Tuning an antibody against intestinal fatty acid-binding protein

The target is intestinal fatty acid-binding protein, a small beta-barrel protein that carries fatty acids inside gut cells. The binder, an antibody Fv, covers a site formed by strands, nearby loops and part of a helical region, where acidic side chains lie among hydrophobic patches. All structures and effects on binding described here are computed predictions, not experimental measurements.

Target sequence: MAFNGTWKIEKNENYEKFMEAMGVNVMKRKLGAHDNLKLTIQQDGNKFLVKESSNFRTIDIEFTLGVSFEYSLADGTELSGSWNLEGNKLVGTFTRKDNGKVLTAYREIVGSELIQTYVYEGVEAKRIFKKE

Starting antibody: VH: QVQLVQSGAEVKKPGSSVKVSCKASGYTFTSWTISWVRQAPGQGLEWMGRINLSRGTTNYAQKFQGRVTITADKSTSTAYMELSSLRSEDTAVYYCARSPRGRNSGANLNYWGQGTTVTVSS VL: QSVLTQPPSASGTPGQRVTISCSGSSSNIGAYGVNWYQQLPGTAPKLLIYDNFFTGRGVPDRFSGSKSGTSASLAISGLQSEDEADYYCAAWDKSLGEGVFGGGIKLTVL

The two are predicted to dock like this:
């Protein structure tokens, strides 16, 4: 259960350009870049509970590997998709309900860090978390 | 397109119960919560309670604790709110609304039903 | 009566900027995101602003929200006659374990 624990955002790479590609306006991109995001992850077999706590909101996200679910990003973009485990890497494929375009996400543990990668319309961003 | 369609208007006698339905469509019902809000004539909005459909858990406002029961039928994507021991002060428009599943997101109501008028009179 | 406090009314003229306030406590606005609703006469409320800042579905950018401590504000720039409505703030309250609303404010456009 390598993902279990509380993970606090330490560094973003290319995140503002990713948000721009997603259609987030400049003011919201600046806020999102400094959101103090914390993830609390609990895995029980194929089931995950992810609690997101940021400057904007605290929400619970529940999913089962391979099972489609819906989720709303902080900017209100609604996604439909699923997470799968490929080796030790979580791979998420999500469709935006507003335009049908695909957002790909990854989560993996590298050393003592959780690395969350987003890919949208050829723009790749990373959010790097340290275990608390 | 997300839609919440509520049952029709009701006229009730004091002491009876009312059960209002809220049929959801256009989204994955169990990925969200349904909250209930009422508005008496000429008055403000009043949060009554909600149901988390993934866990089946409910939260009720203290004012309605013991009189309100919120349920759902996943097979029909329909939520219900039942209010018992009705009084004239319960005359109001009752709304269902969708919110994210986060425990603290119950006041974030992003889609609303059209409302159901309940009149309590002798 | 309302857990969150709003003035009962406000007014403005077309093109003006108006600000609508909402006062709460550390158990609600001080802890959680503030949501704003517009209610036109005879209709269901509509989400304008959620989680302090974000505009709801189809809401023009002339609507904006802000928060300072236990107080929140909804600003409407370029006021239009169609903005004449009731406006409610809402938040979660951790002490009560429930959602709470302001008493509503009637905005008149003159």
């Amino acid at each position: 259960m390598a993902f279990n624990g509380t993970w606090k955002i330490e560094k973003n790479e290319n995140y503002e350009k990713f948000m721009e590609a997603m259609g987030v306006n400049v003011m919201k991109r600046k806020l999102g870049a400094h959101d103090n995001l914390k993830l609390t992850i609990q895995q029980d077999g194929n089931k995950f509970l992810v609690k997101e706590s940021s400057n904007f909101r605290t929400i619970d996200i529940e999913f089962t590997l391979g099972v489609s679910f819906e989720y709303s990003l902080a900017d209100g973009t609604e996604l439909s998709g699923s997470w799968n485990l490929e080796g030790n890497k979580l791979v998420g494929t999500f469709t935006r309900k507003d335009n049908g375009k695909v957002l790909t996400a990854y989560r993996e543990i590298v050393g003592s860090e959780l690395i969350q990668t987003y890919v949208y319309e050829g723009v790749e961003a990373k959010r790097i978390f340290k275990k608390e | 397109q997300v839609q919440l369609v509520q049952s029709g208007a009701e006229v009730k006698k004091p002491g009876s119960s009312v059960k209002v339905s809220c049929k959801a469509s256009g989204y994955t019902f169990t990925s969200w919560t349904i909250s209930w809000v009422r508005q008496a004539p000429g008055q403000g909005l009043e949060w009554m309670g909600r149901i988390n459909l993934s866990r089946g858990t409910t939260n009720y406002a203290q004012k309605f604790q013991g009189r309100v029961t919120i349920t759902a039928d996943k097979s029909t994507s329909t939520a219900y709110m039942e209010l018992s021991s009705l009084r004239s002060e319960d005359t109001a428009v009752y709304y269902c609304a969708r919110s994210p599943r986060g425990r603290n997101s119950g006041a974030n109501l992003n889609y609303w039903g059209q409302g159901t008028t309940v009149t309590v009179s002798s | 009566q309302s857990v969150l406090t709003q003035p009962p009314s406000a007014s403005g003229t077309p093109g003006q900027r108006v600000t609508i306030s909402c006062s709460g406590s550390s158990s609600n606005i001080g802890a959680y995101g503030v949501n704003w609703y517009q209610q036109l006469p005879g209709t269901a409320p509509k989400l304008l602003i959620y989680d302090n800042f974000f505009t709801g579905r189809g809401v023009p950018d002339r609507f904006s929200g802000s928060k300072s401590g236990t107080s929140a504000s909804l600003a409407i720039s370029g006021l239009q006659s169609e903005d004449e409505a009731d406006y409610y703030c809402a938040a979660w309250d951790k002490s009560l374990g429930e959602g709470v609303f302001g008493g509503g404010i009637k905005l008149t456009v003159l």

Numbering runs sequentially along each chain rather than following an antibody scheme, and antibody residues are labeled heavy or light.

In the starting design, heavy Thr28, Ser31 and Trp32 gather around target Glu70. Heavy Arg55 and Arg101 form salt bridges with target Glu62, and heavy Arg98 forms one with target Glu78. Light Tyr50, Phe53 and Phe54 cover the region around target Phe56 and Asp75. Each mutant is built from and compared with the current lead, initially this design.

Light Phe54Asn, in CDR-L2, is computed to be unfavorable. The phenylalanine rests against target Lys28, Phe56, Ala74 and Asp75, a broad surface that a small polar amide probably cannot cover. The mutant cannot be placed reliably on the target, so this explanation rests on the old contacts alone.

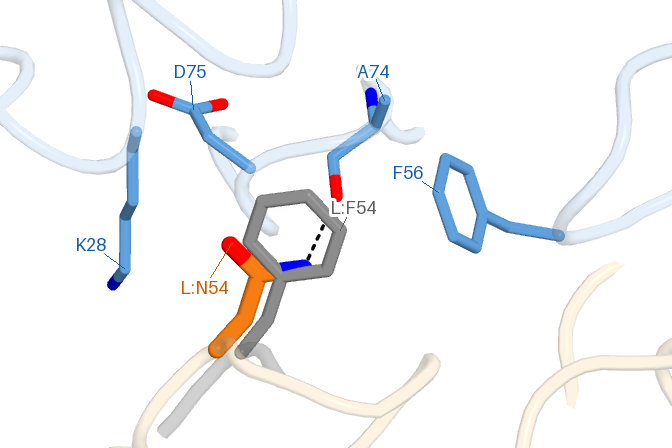
Light Phe54Asn is shown with the old side chain in gray, the new one in orange, and target Lys28, Phe56, Ala74 and Asp75 in blue. In every panel, a dashed line is a polar contact in that particular model; a bond that most other predictions lack is treated as absent in the text.

Pairing heavy Arg55Lys in CDR-H2 with light Phe53Glu in CDR-L2 is computed to be strongly unfavorable. Lysine keeps the charge that faces target Glu62, though with different geometry, while glutamate puts a charge where a ring lay against target Leu31 and Phe56. Burying charge is usually costly, but no dependable structure emerges, and neither mutation can be singled out.

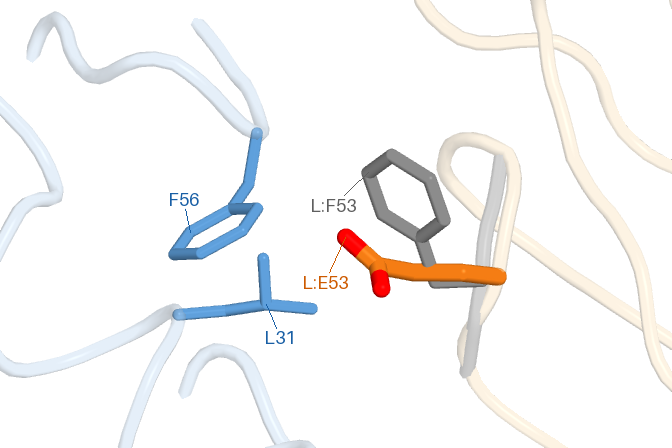
Light Phe53Glu is overlaid on the current lead's pose beside target Leu31 and Phe56.

Light Tyr50Glu, in the framework, together with light Phe54Glu is also computed to be strongly unfavorable. The tyrosine hydrogen-bonds to the backbone of target Ala74, Asp75 and Gly76, a stretch the phenylalanine also touches. The new contacts are uncertain, but the glutamates plausibly sacrifice packing and repel target Asp75.

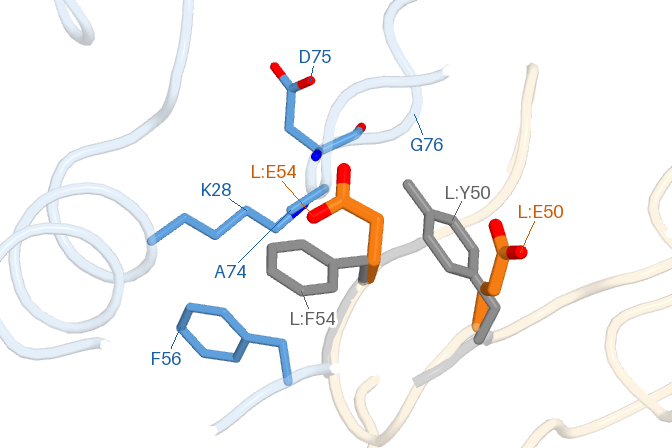
Light Tyr50Glu and Phe54Glu are overlaid on the current lead's pose near target Lys28, Phe56, Ala74, Asp75 and Gly76.

The single mutation heavy Arg55Asn is computed to be unfavorable. Arginine both lies against target Glu62 and pairs with its charge. Asparagine may be too short to keep in touch with that residue, although its placement is unresolved.

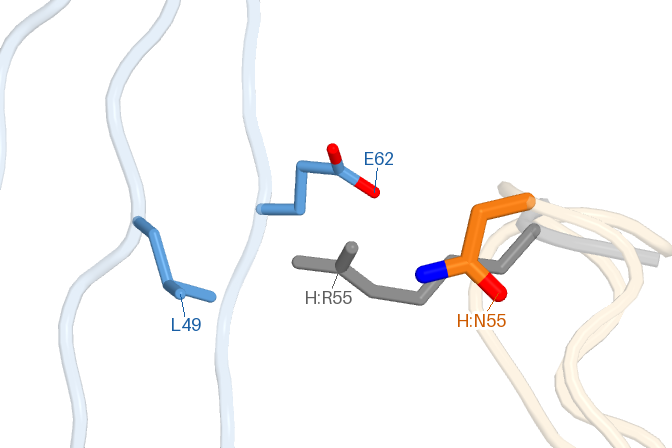
Heavy Arg55Asn appears with target Leu49 and Glu62.

When heavy Ser31Tyr in CDR-H1 accompanies heavy Arg55Lys, the result is computed to be strongly unfavorable. The serine sits against target Glu70 and hydrogen-bonds to its backbone, a close fit that a large ring might disrupt. Lysine could also weaken the pairing with target Glu62. This mutant has no trustworthy pose and does not separate these effects.

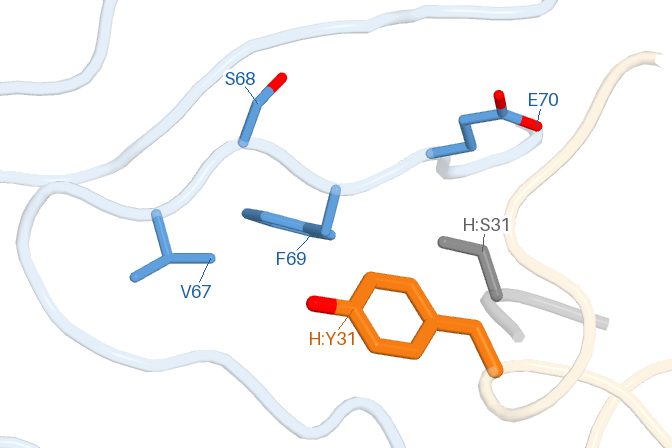
Heavy Ser31Tyr is drawn beside target Val67, Ser68, Phe69 and Glu70.

Heavy Tyr27Arg in CDR-H1 with heavy Gly102Leu in CDR-H3 is likewise computed to be strongly unfavorable. The tyrosine only grazes target Glu70 and Lys97, and the glycine brushes target Thr58, Ile59 and Asp60. Such faint contacts do not explain the loss, and the mutant's binding mode is unclear. Either residue might help shape its own loop.

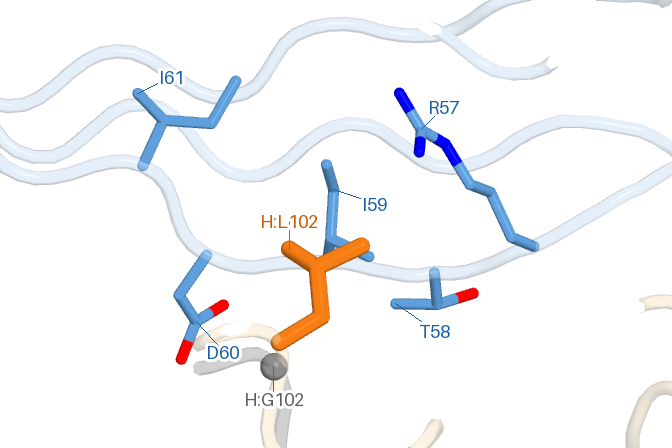
Heavy Gly102Leu is superimposed on the current lead's pose along target Arg57 through Ile61.

The combination of heavy Gly102Arg and light Tyr50Arg is computed to be strongly unfavorable. It introduces a long side chain near target Thr58 through Asp60 and replaces the tyrosine that bonds to the backbone around target Asp75. No reliable complex results, and from this mutant alone either change could be responsible.

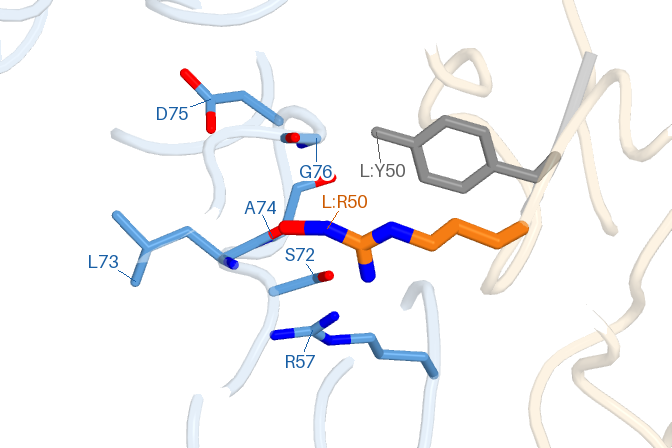
Light Tyr50Arg is shown with target Arg57 and Ser72 through Gly76.

By itself, light Tyr50Arg is computed to be favorable, and the mutant becomes the current lead. Arginine keeps the hydrogen bonds to the backbone of target Ala74 and Asp75, gives up the one to Gly76, and settles against Asp75. Light Phe54 meanwhile loses its packing with target Phe56. A flexible side chain may fit this loop better than a rigid ring. The result also implicates heavy Gly102Arg, alone or in combination, in the preceding loss.

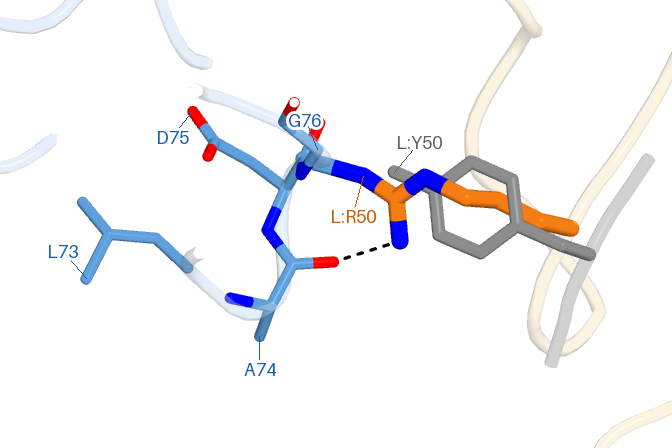
Light Tyr50Arg is shown with target Leu73, Ala74, Asp75 and Gly76.

Light Thr55Asn, in CDR-L2, is computed to be favorable and joins light Arg50 in the current lead. Both threonine and asparagine merely skim target Lys28, while light Arg50 loses its hydrogen bond to target Ala74 and its packing against Asp75. The contacts do not account for this gain.

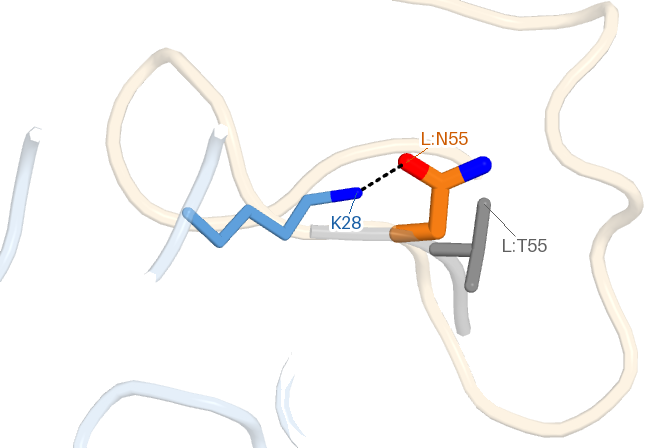
Light Thr55Asn appears beside target Lys28.

Together, heavy Thr28Ile in CDR-H1 and heavy Pro100Ile in CDR-H3 are computed to be favorable, and both are carried forward. Heavy Ile28 gives up threonine's side-chain hydrogen bond to target Glu70 but keeps the backbone bond and spreads across target Ser68, Phe69 and Glu70. Heavy Ile100 reaches target Ile59, whereas proline had no lasting contact. Elsewhere, the heavy Gly26 backbone gains a hydrogen bond to target Lys97, and heavy Arg101 loses one to the backbone of target Glu62. Added hydrophobic packing is a reasonable explanation, but the credit belongs to the pair.

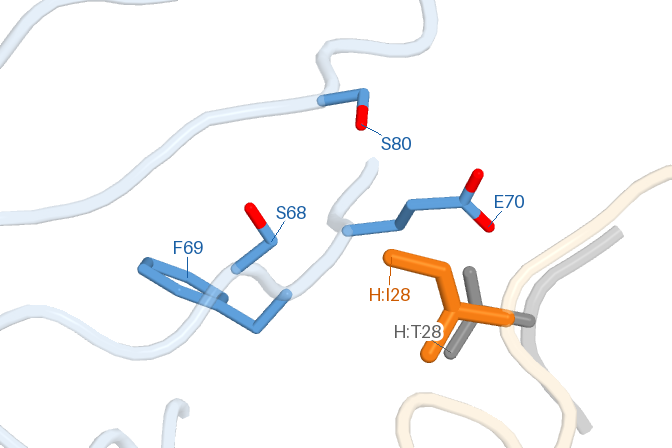
Heavy Thr28Ile is drawn with target Ser68, Phe69, Glu70 and Ser80.

Heavy Ser31Ile combined with heavy Ser105Leu in CDR-H3 is computed to be strongly unfavorable. These serines hydrogen-bond to the target backbone at Glu70 and Thr58, respectively. Neither hydrocarbon side chain can make such a bond, which may explain the loss, though the mutant yields no firm structure to check.

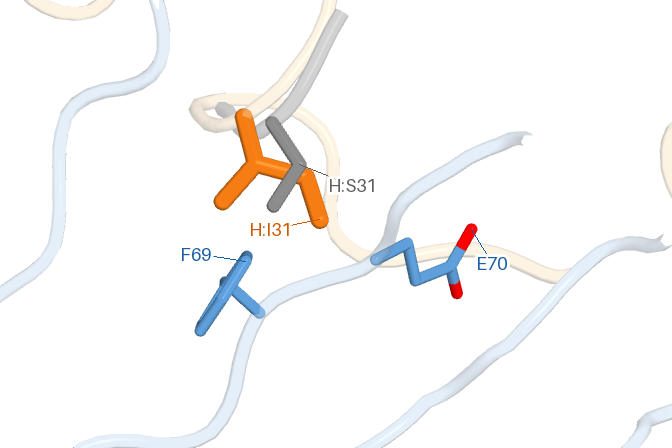
Heavy Ser31Ile is shown next to target Phe69 and Glu70.

Light Arg50Leu is computed to be about neutral, so arginine stays. In the current lead it rests on target Gly76, whereas leucine only brushes target Ala74 through Gly76. Heavy Asn104 takes over from heavy Ser105 in bonding to the backbone of target Thr58, and heavy Asn110 gains a hydrogen bond to target Glu78. Positive charge thus seems dispensable here, perhaps because other contacts compensate.

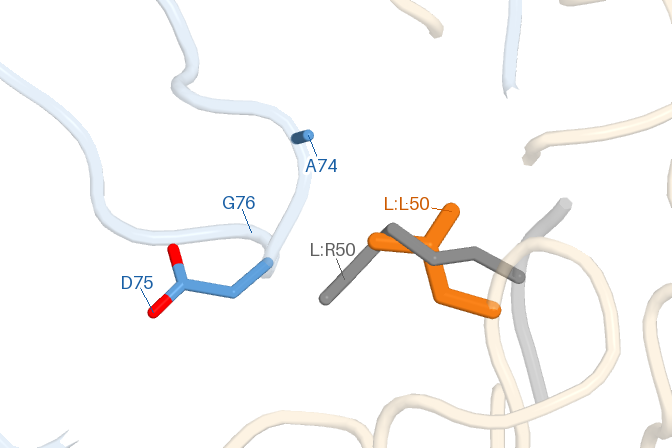
Light Arg50Leu appears with target Ala74, Asp75 and Gly76.

Made alone, heavy Ser31Tyr is computed to be strongly unfavorable. Tyrosine leans on target Phe69 but forfeits serine's contacts with Glu70. Heavy Ile28 also loses its packing with target Ser68, and heavy Arg101 its backbone pairing with target Asp60. The ring probably displaces neighboring parts of the interface, which could also explain the earlier loss without involving heavy Arg55Lys.

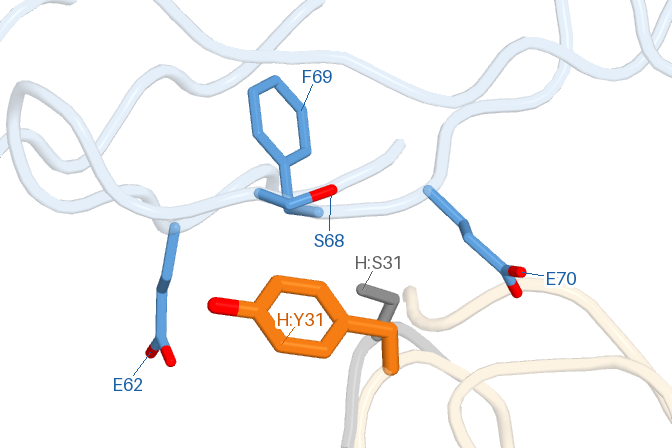
Heavy Ser31Tyr is drawn with target Glu62, Ser68, Phe69 and Glu70.

For heavy Tyr27Asn, the effect is computed to be strongly unfavorable. Tyrosine's marginal contact with target Glu70 and Lys97 offers little explanation, and the mutant has no well-defined pose. An aromatic residue here often supports the fold of CDR-H1, so its removal may unsettle the residues that grip target Glu70.

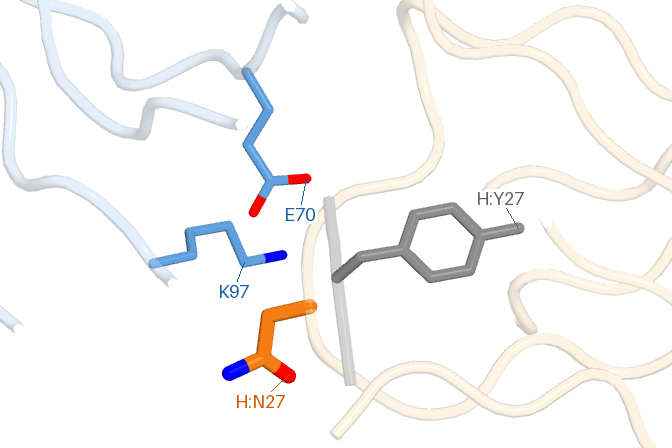
Heavy Tyr27Asn is overlaid on the current lead's pose near target Glu70 and Lys97.

Heavy Arg55Tyr is computed to make little difference and is not kept. Tyrosine loses the salt bridge but still lies against target Glu62. Set beside the asparagine result, this suggests that reach and packing matter more here than charge.

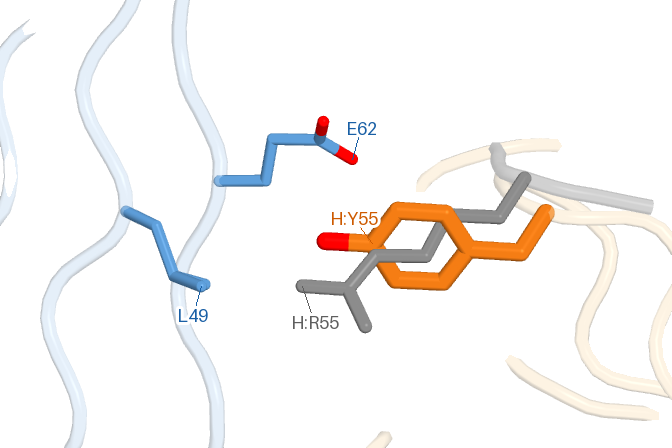
Heavy Arg55Tyr is shown with target Leu49 and Glu62.

Light Arg50Trp is computed to be unfavorable. Tryptophan touches target Ala74 as well as Gly76, and heavy Arg101 regains its bond to the backbone of target Glu62. However, heavy Arg101 and Ser105 lose their bonds to the target backbone at Asp60 and Thr58. A bulky ring may gain local contact at the cost of shifting CDR-H3.

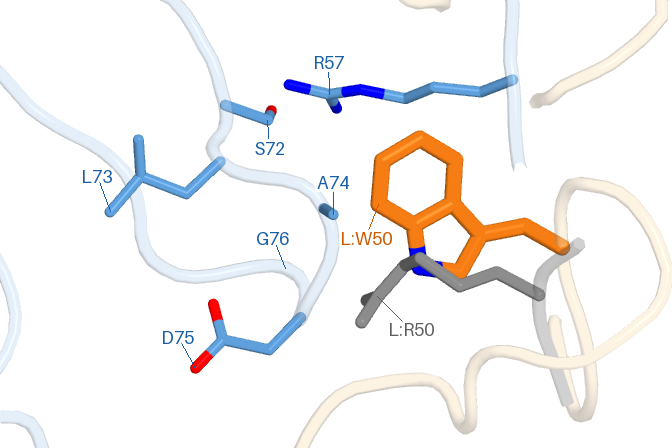
Light Arg50Trp appears with target Arg57 and Ser72 through Gly76.

The best design overall carries heavy Thr28Ile and Pro100Ile with light Tyr50Arg and Thr55Asn. It is computed to be far more favorable than the start, and its interface is modelled with confidence.

Final antibody: VH: QVQLVQSGAEVKKPGSSVKVSCKASGYIFTSWTISWVRQAPGQGLEWMGRINLSRGTTNYAQKFQGRVTITADKSTSTAYMELSSLRSEDTAVYYCARSIRGRNSGANLNYWGQGTTVTVSS VL: QSVLTQPPSASGTPGQRVTISCSGSSSNIGAYGVNWYQQLPGTAPKLLIRDNFFNGRGVPDRFSGSKSGTSASLAISGLQSEDEADYYCAAWDKSLGEGVFGGGIKLTVL

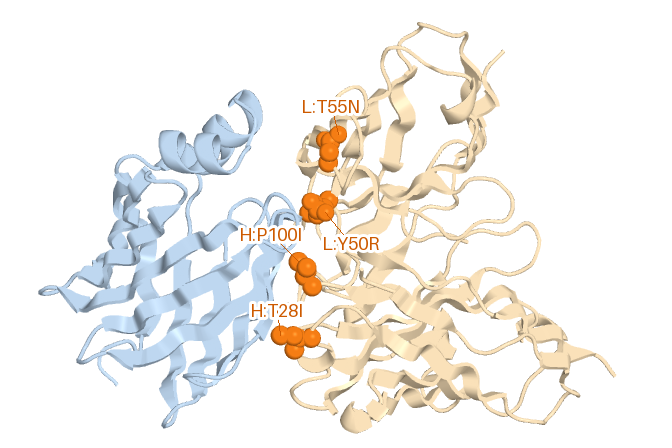
The whole final complex shows the target in pale blue and the antibody in pale orange, with side chains that differ from the start as orange spheres.

For this target, the predictions favor a binder that hydrogen-bonds to exposed backbone and adds hydrophobic packing alongside. Around target Glu70, that means an aromatic heavy Tyr27 and a small, polar heavy Ser31, with heavy Ile28 and Ile100 favored as a pair that reaches target Phe69 and Ile59. Heavy Trp32, Ser54, Arg98 and Arg101 also carry the modelled interface, though no mutant tests them. Heavy position 55 prefers a side chain long enough to meet target Glu62, such as arginine or tyrosine. On the light chain, the predictions favor phenylalanines at 53 and 54 over the patch around target Phe56, asparagine at 55, and arginine or leucine rather than a ring at 50. They argue against bulk at heavy 31 and short polar replacements at heavy 27, heavy 55 or light 54. On the weaker evidence of paired mutations, they also discourage glutamate at light 50, 53 or 54 and large side chains at heavy 102 or 105.